# Fitting a minibinder to the helices and loops of a carrier domain

The binder covered a patch of helices and loops on a carrier domain-containing protein from Bacillales. That surface combined nonpolar side chains, exposed backbone groups, several acidic residues and an arginine. A 94-residue minibinder faced it mainly with beta strands.

Target sequence: MSKQTPEAIQEWIIDQICELTDLEASEIHPEEPFASYGLDSMSTVTLVGDLEEWLGLRLAATLLWDYPTIDALSVYLAELSAD

Starting binder sequence: PRVIDLRDGRRLIIDRDPRRPRRNRVRVVRRRGDIEVDVEYRDGRLTIEANRPVTVEIERRGENDVFVGVKLPPVDVAYRFRDANGPPEVAYRQ

The predicted pose of the binder on its target:
């Protein structure tokens, strides 16, 4: 039962990418593809695992291929968490 | 099996032996012989076999939640095992 807004989810994802990379939050742009940040497959699947734990959802390990930008993913997850 | 043509002209093959459904195989096809990695998660045990030196990352998040990353330049592959008796989810990136 972790209802979150798209904005809250965006901020959370940006923070996780900053921890997985050497990027600053100001270098992360929600409309850019996740692929542009150089995340490897392990980081990608563990990020999905982190989202599951935080939001209390079950998510496919390949989620970021279906929702390839932070803003698209955040909108989807916000809708999913409201159900 | 999944067959992926890599940008450098090599092939990545991701498959499972139907006779041993818990054995997950990743291969990079090469002229001098394939790089092969087998990953099996069964009854809480993770077994990894490789015919060449490879880098593997492992993260366990719960009793039945295990992540395995395999570096096979120019590609990496990751598995997530959430069911001791089911197939893992798999992702890859060039």
């Amino acid at each position: 039962m972790s209802k979150q807004t798209p904005e809250a989810i965006q901020e959370w994802i940006i923070d996780q990418i900053c921890e997985l990379t050497d990027l600053e939050a100001s270098e992360i742009h929600p409309e850019e593809p996740f692929a542009s940040y150089g995340l490897d497959s392990m980081s990608t699947v563990t990020l999905v695992g982190d989202l599951e734990e935080w939001l209390g959802l079950r998510l496919a390990a390949t989620l970021l291929w279906d929702y390839p930008t932070i803003d698209a993913l955040s909108v989807y997850l916000a809708e999913l968490s409201a159900d | 099996p999944r067959v992926i043509d890599l940008r450098d002209g090599r092939r990545l093959i991701i498959d499972r032996d139907p006779r041993r459904p818990r054995r997950n195989r990743v291969r990079v096809v090469r002229r001098r012989g394939d790089i092969e990695v087998d990953v099996e998660y069964r009854d809480g045990r993770l077994t990894i076999e490789a015919n060449r030196p490879v880098t593997v990352e492992i993260e366990r998040r719960g009793e039945n939640d295990v992540f395995v990353g395999v570096k096979l330049p120019p590609v990496d592959v990751a598995y997530r095992f959430r069911d001791a008796n089911g197939p893992p989810e798999v992702a890859y990136r060039q």

All structures and binding changes described here were computed, not measured in the lab. Each mutant was built on the best design so far, called the current lead, and compared with it.

## The polar contacts around Ser41, Asp50 and Ala61

The first mutant changed binder aspartate 76 to glutamine. Asp76 had rested against the target's Asp40 and Ser41, hydrogen bonding to both the backbone and side chain of the serine. Following this replacement, the target was predicted to be bound far worse than by the current lead. No reliable binding arrangement emerged. Glutamine is longer by one carbon and uncharged, so it probably could not reproduce that close network.

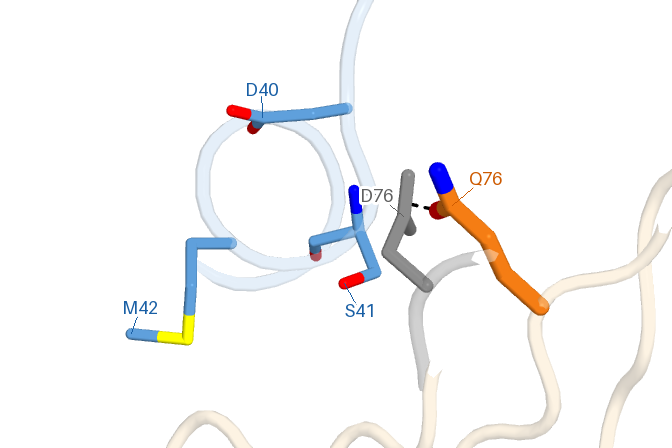
Aspartate 76 to glutamine beside target Asp40, Ser41 and Met42, with the old side chain gray, the new one orange and target residues blue. Throughout, dashed lines are the polar contacts of just the one model drawn; some don't hold up in repeat predictions, and the text doesn't count them.

The next mutant combined arginine 61 to glutamine with arginine 82 to glutamate. Arg61 had formed a salt bridge with target Asp50 and a hydrogen bond to the Thr46 backbone. Arg82 had paired with target Glu52, bonded to the Leu59 backbone and leaned on Arg58 despite their shared charge. The computed call was that binding fell steeply. The binder's placement became uncertain. Removing two positive partners of an acidic surface was a plausible cause, though their shares could not be separated.

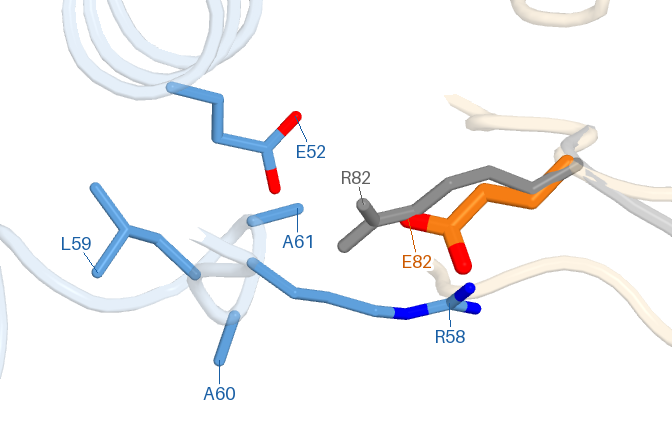
Arginine 82 to glutamate, overlaid on the earlier design's pose, near target Glu52, Arg58 and Leu59.

Lysine 71 to asparagine was then paired with glutamate 89 to valine. Lys71 had made a salt bridge with target Asp40, while Glu89 had touched target Ala61 and hydrogen bonded to its backbone. The prediction showed a large regression from the current lead, with no dependable pose. Asparagine cannot form a salt bridge and valine's side chain cannot hydrogen bond, so either loss might have mattered.

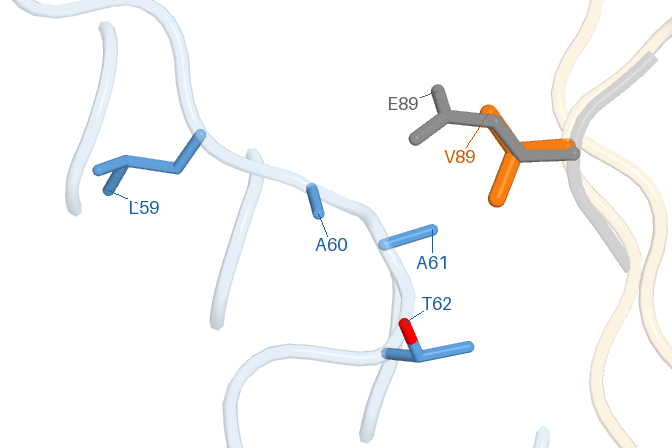
Glutamate 89 to valine, overlaid on the earlier design's pose, near target Ala60, Ala61 and Thr62.

Another mutant carried aspartate 76 to tyrosine and arginine 93 to asparagine. Both original residues had bonded to target Ser41, and Arg93 had also lain against Gly38 and Leu39, bonding to the leucine's backbone. Relative to the current lead, this was modelled as a far poorer binder. It found no convincing position on the target. A bulky ring may have crowded Ser41, or asparagine may have been too short to reach the loop.

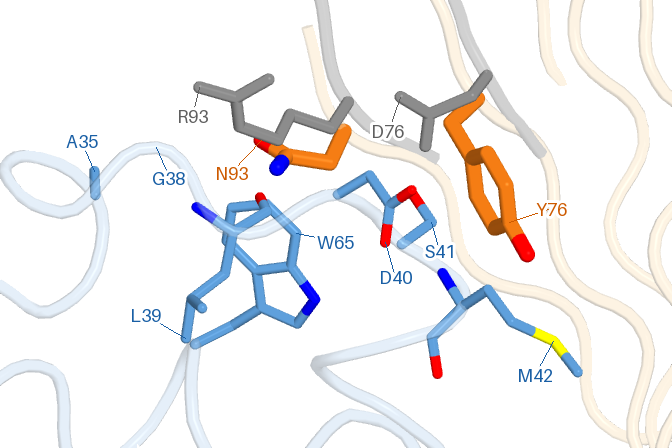
Arginine 93 to asparagine and aspartate 76 to tyrosine, overlaid on the earlier design's pose, near target Gly38, Leu39, Asp40 and Ser41.

Glutamate 59 to leucine came with aspartate 76 to asparagine. Glu59 had only grazed target Met42 and Thr46, whereas Asp76 had been closely tied to Ser41. The pair was expected to weaken binding greatly, and the complex could not be modelled with confidence. Asparagine nearly matches aspartate in size, which hinted that charge or hydrogen-bond acceptors mattered at 76, but the leucine could also have been responsible.

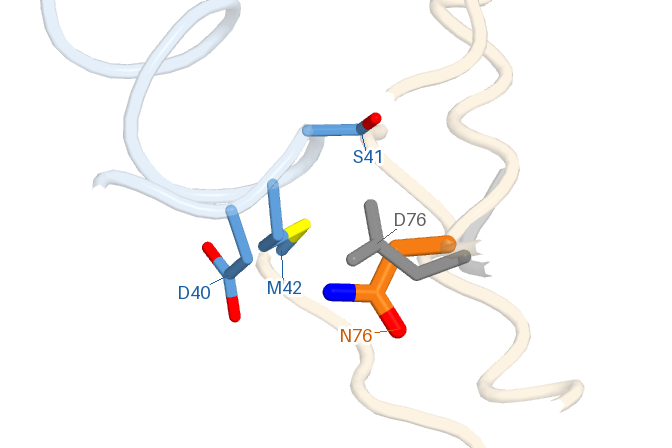
Aspartate 76 to asparagine, overlaid on the earlier design's pose, beside target Asp40, Ser41 and Met42.

Glutamate 89 to phenylalanine was tested alone, at the residue that had bonded to the backbone of target Ala61. In the prediction, this binder was likely much looser than the current lead. No trustworthy pose remained. A carboxylate can accept a hydrogen bond from a backbone amide, and a nonpolar ring apparently offered no substitute.

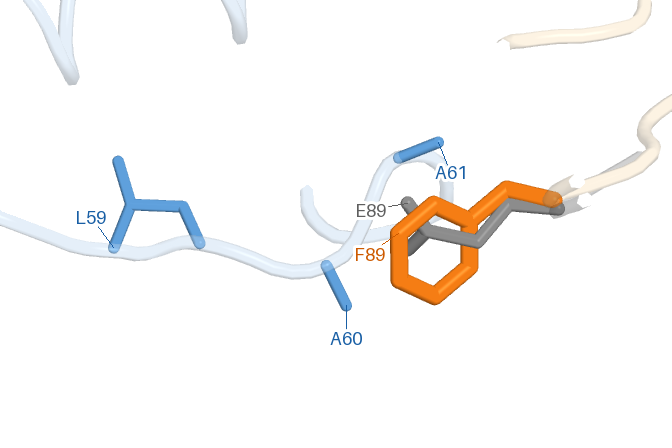
Glutamate 89 to phenylalanine, overlaid on the earlier design's pose, near target Leu59, Ala60 and Ala61.

## Outside the contact surface

One mutant joined arginine 10 to asparagine, in the binder's second strand, with proline 18 to arginine, in a loop. Neither original residue had touched the target consistently. Following these replacements, the target was predicted to be bound better than by the current lead. The new residues made no steady contact either, but binder Asp83 gained a salt bridge with target Arg58. A subtle effect on the fold was conceivable, although the contacts did not reveal how it would arise or which replacement helped. This mutant became the current lead, and both changes were carried forward.

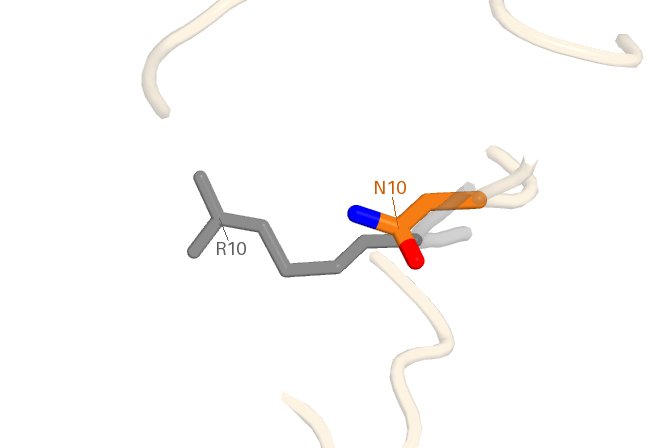
Arginine 10 to asparagine, with no target residue close enough to be drawn.

## The Ser41 helix and the Arg58 loop

Aspartate 76 to histidine was combined with glutamate 89 to leucine. The old side chains had hydrogen bonded to target Ser41 and the Ala61 backbone, respectively. Here the call from the modelling was that binding dropped sharply. The binder had no well-defined placement. Both carboxylates were gone, and the result agreed with the single replacements at these positions without singling out either.

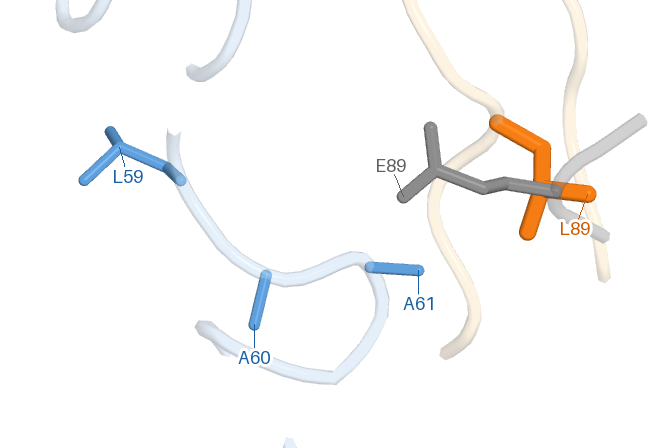
Glutamate 89 to leucine near target Leu59, Ala60 and Ala61.

Alanine 78 to histidine altered a residue whose methyl group had nestled against target Ser41 and Val45. The computed result was a major step back from the current lead, without a credible pose. Most likely the space against the helix was too shallow for a polar ring.

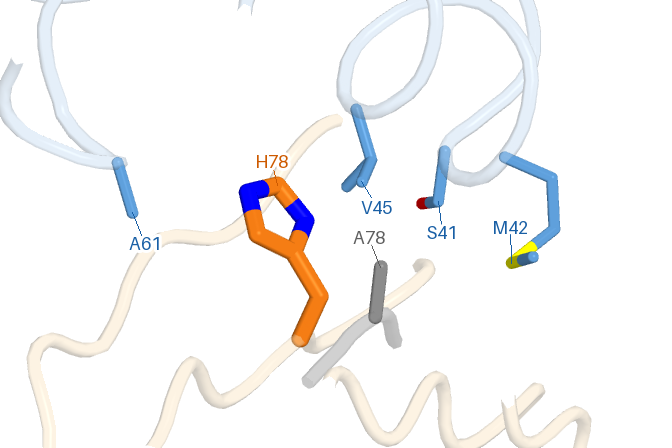
Alanine 78 to histidine near target Ser41, Met42, Val45 and Ala61.

Arginine 82 to tyrosine revisited the loop residue that had contacted target Glu52, Arg58 and the Leu59 backbone. Relative to the current lead, it made a poorer predicted binder. Tyr82 still lay against Arg58 but made neither the salt bridge nor the backbone bond. Elsewhere, binder Glu89 displaced Asp83 as the partner of Arg58, binder Arg80 drew near that same positive charge, and Tyr92 took over from Ala91 against target Trp65. Packing alone seemingly could not repay the lost polar contacts.

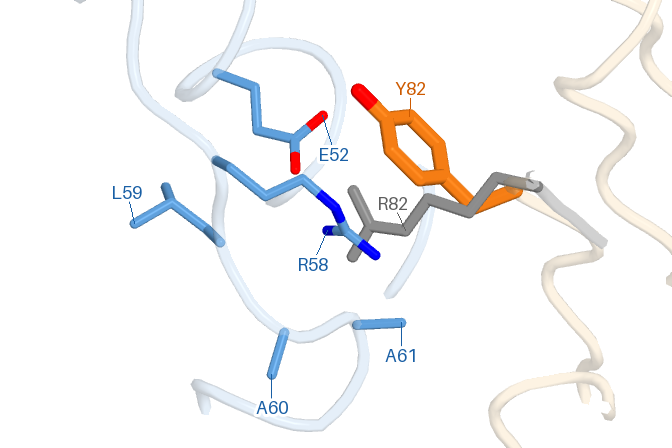
Arginine 82 to tyrosine near target Glu52, Arg58 and Leu59.

## The strands facing Met42 and its surroundings

Isoleucine 58 to phenylalanine was paired with valine 90 to arginine. Binder Ile58 had just brushed target Met42, and Val90 had just brushed Thr62. These replacements were expected to weaken binding severely, and no secure pose was found. Such faint contacts did not explain the result, though larger side chains might have disturbed the binder's own sheet.

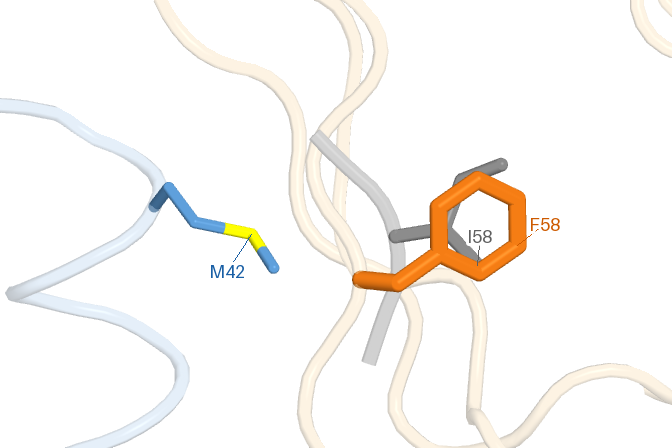
Isoleucine 58 to phenylalanine, overlaid on the earlier design's pose, near target Met42.

Glutamate 89 to valine returned, now with arginine 93 to lysine. Glu89 had bonded to the target's Ala61 backbone, and in the current lead Arg93 had bonded to the backbones of Ala35 and Leu39 and, through its own backbone, to Ser41. The modelled binder was likely far looser, and its position was unresolved. Lysine keeps the charge but lacks arginine's broad array of hydrogen-bond donors. Still, losing Glu89 might have been sufficient.

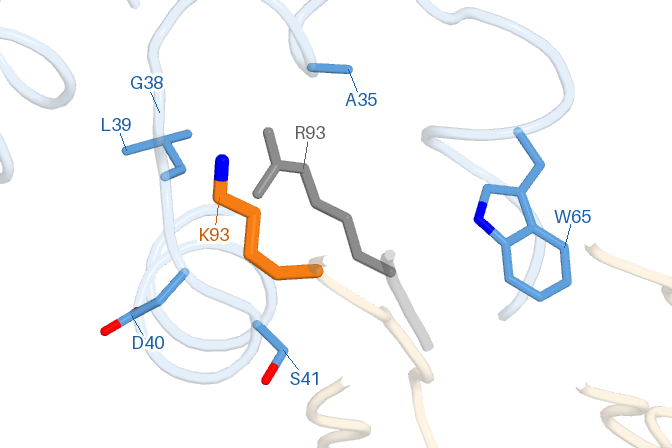
Arginine 93 to lysine near target Ala35, Gly38, Leu39 and Ser41.

Valine 68 to leucine accompanied glutamate 89 to arginine. Val68 had made only glancing contact with target Met42, while Glu89 had engaged Ala61. Following this pair, predicted binding was much worse than for the current lead. No reliable complex emerged. Arginine donates hydrogen bonds rather than accepting them, and its charge may have opposed target Arg58, but the leucine's part remained unknown.

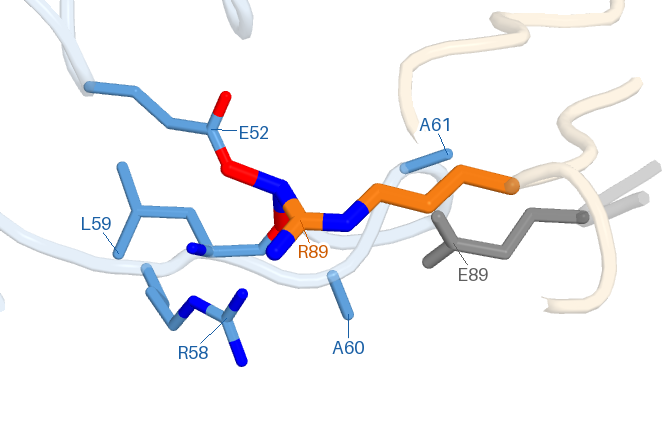
Glutamate 89 to arginine near target Glu52, Arg58 and Ala61.

Glutamate 57 to isoleucine changed a residue that had lain against target Met42, close to the like charge of Asp40. The computed verdict was that binding went far down, leaving the pose in doubt. The contacts gave no clear reason, since isoleucine should have removed a repulsion and suited methionine. Its branched shape may have fitted poorly.

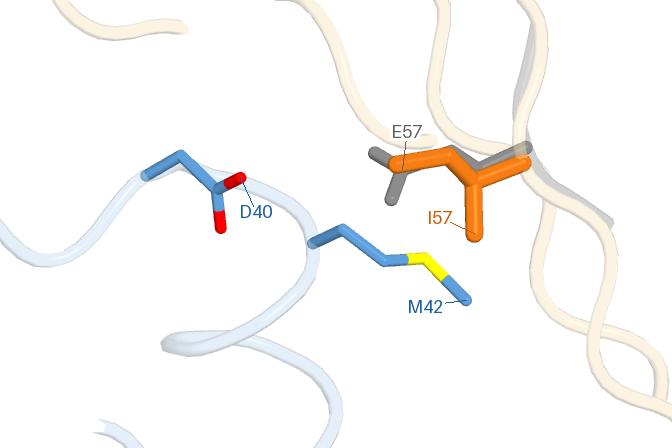
Glutamate 57 to isoleucine beside target Asp40 and Met42.

Phenylalanine 67 to glutamine replaced a ring that had covered target Met42, Val45 and Thr46. The prediction marked a large regression from the current lead. Gln67 still touched Met42 and Val45 and hydrogen bonded to Thr46, as binder Glu59 now did too. Binder Arg61 shifted its backbone bond from Thr46 to Gly49, while Glu57 lost contact with Met42 and Ala78 with Val45. The added hydrogen bonds apparently could not match a broad hydrophobic face.

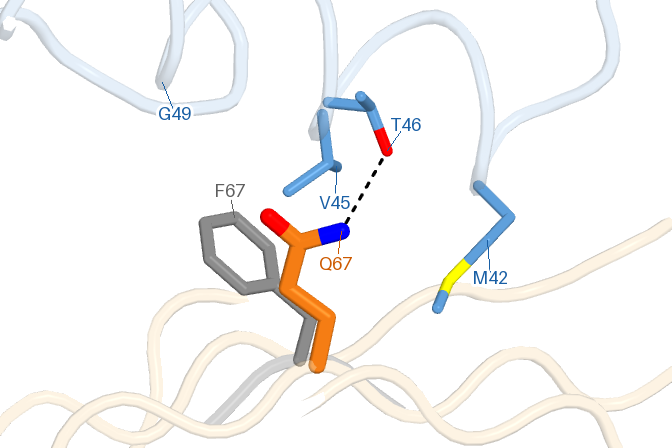
Phenylalanine 67 to glutamine against target Met42, Val45, Thr46 and Gly49.

## Around Arg58 and Trp65

Aspartate 83 to glutamine changed the binder loop residue that had formed a salt bridge with target Arg58. Relative to the current lead, the mutant was predicted to be a poorer binder. Gln83 made no lasting contact with the target, suggesting that the charge pair had been useful in this design.

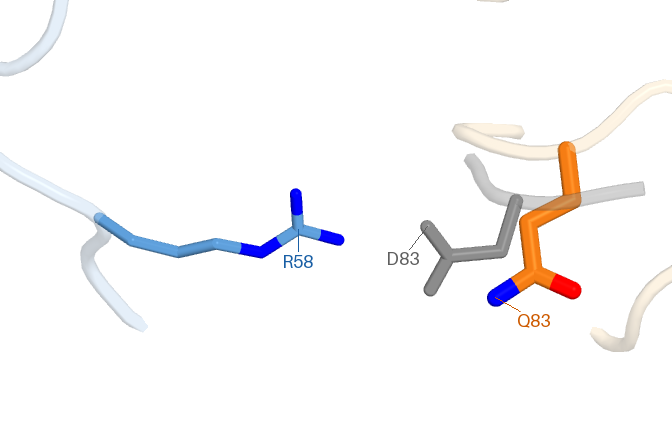
Aspartate 83 to glutamine near target Arg58.

Alanine 91 to valine enlarged a ninth-strand residue that had touched only target Trp65. This replacement was expected to improve binding. Val91 reached Ser41, Val45, Ala61, Thr62 and Trp65, probably because its two added methyl groups filled space between the target's helices and loop. Binder Tyr92 also settled against Trp65, and Arg93 bonded to the Gly38 backbone. The gain came even though binder Asp76 approached the like charge of Asp40 and Asp83 lost its salt bridge. This mutant became the current lead.

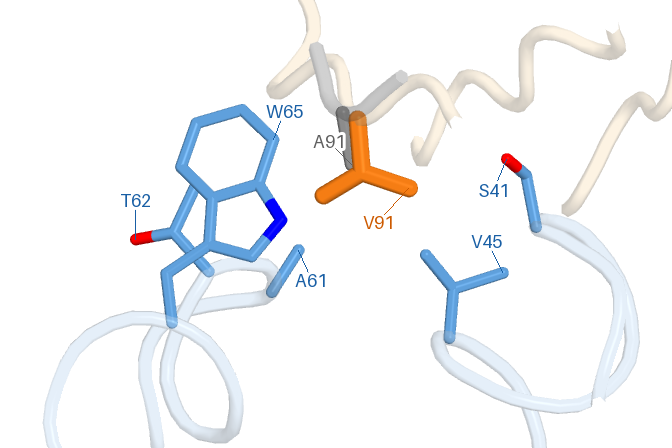
Alanine 91 to valine among target Ser41, Val45, Ala61, Thr62 and Trp65.

## What the target asked of a binder

The best design overall carried arginine 10 to asparagine, proline 18 to arginine and alanine 91 to valine. Its interface was modelled with confidence, and its predicted binding was far better than that of the starting design.

Final binder sequence: PRVIDLRDGNRLIIDRDRRRPRRNRVRVVRRRGDIEVDVEYRDGRLTIEANRPVTVEIERRGENDVFVGVKLPPVDVAYRFRDANGPPEVVYRQ

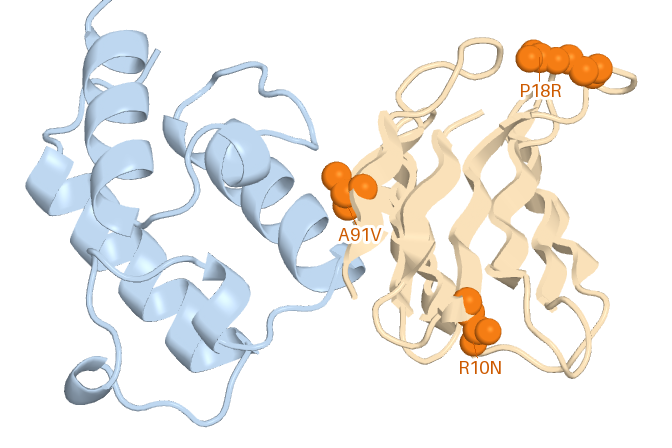
The whole final complex, with the target pale blue, the binder pale orange and the side chains that differ from the start as orange spheres.

The predictions favored nonpolar side chains sized to their sites: an aromatic ring at binder position 67 over target Met42, Val45 and Thr46, a small residue at 78, and valine at 91 beside Trp65. Around these, they favored aspartate at 76 for target Ser41, glutamate at 89 for the Ala61 backbone, glutamate at 57 beside Met42, and arginine at 82 for Glu52 and the Leu59 backbone.

Binder Arg61, Lys71 and Arg80 paired with target Asp50, Asp40 and Glu52, and Arg93 held the loop before Ser41, although none was tested alone. The salt bridge from binder Asp83 appeared helpful but dispensable. The predictions argued against bulk at 78, a polar residue at 67, and giving up the carboxylates at 57, 76 or 89. The target seemed best served by filling spare nonpolar space while leaving its hydrogen-bonding partners in place.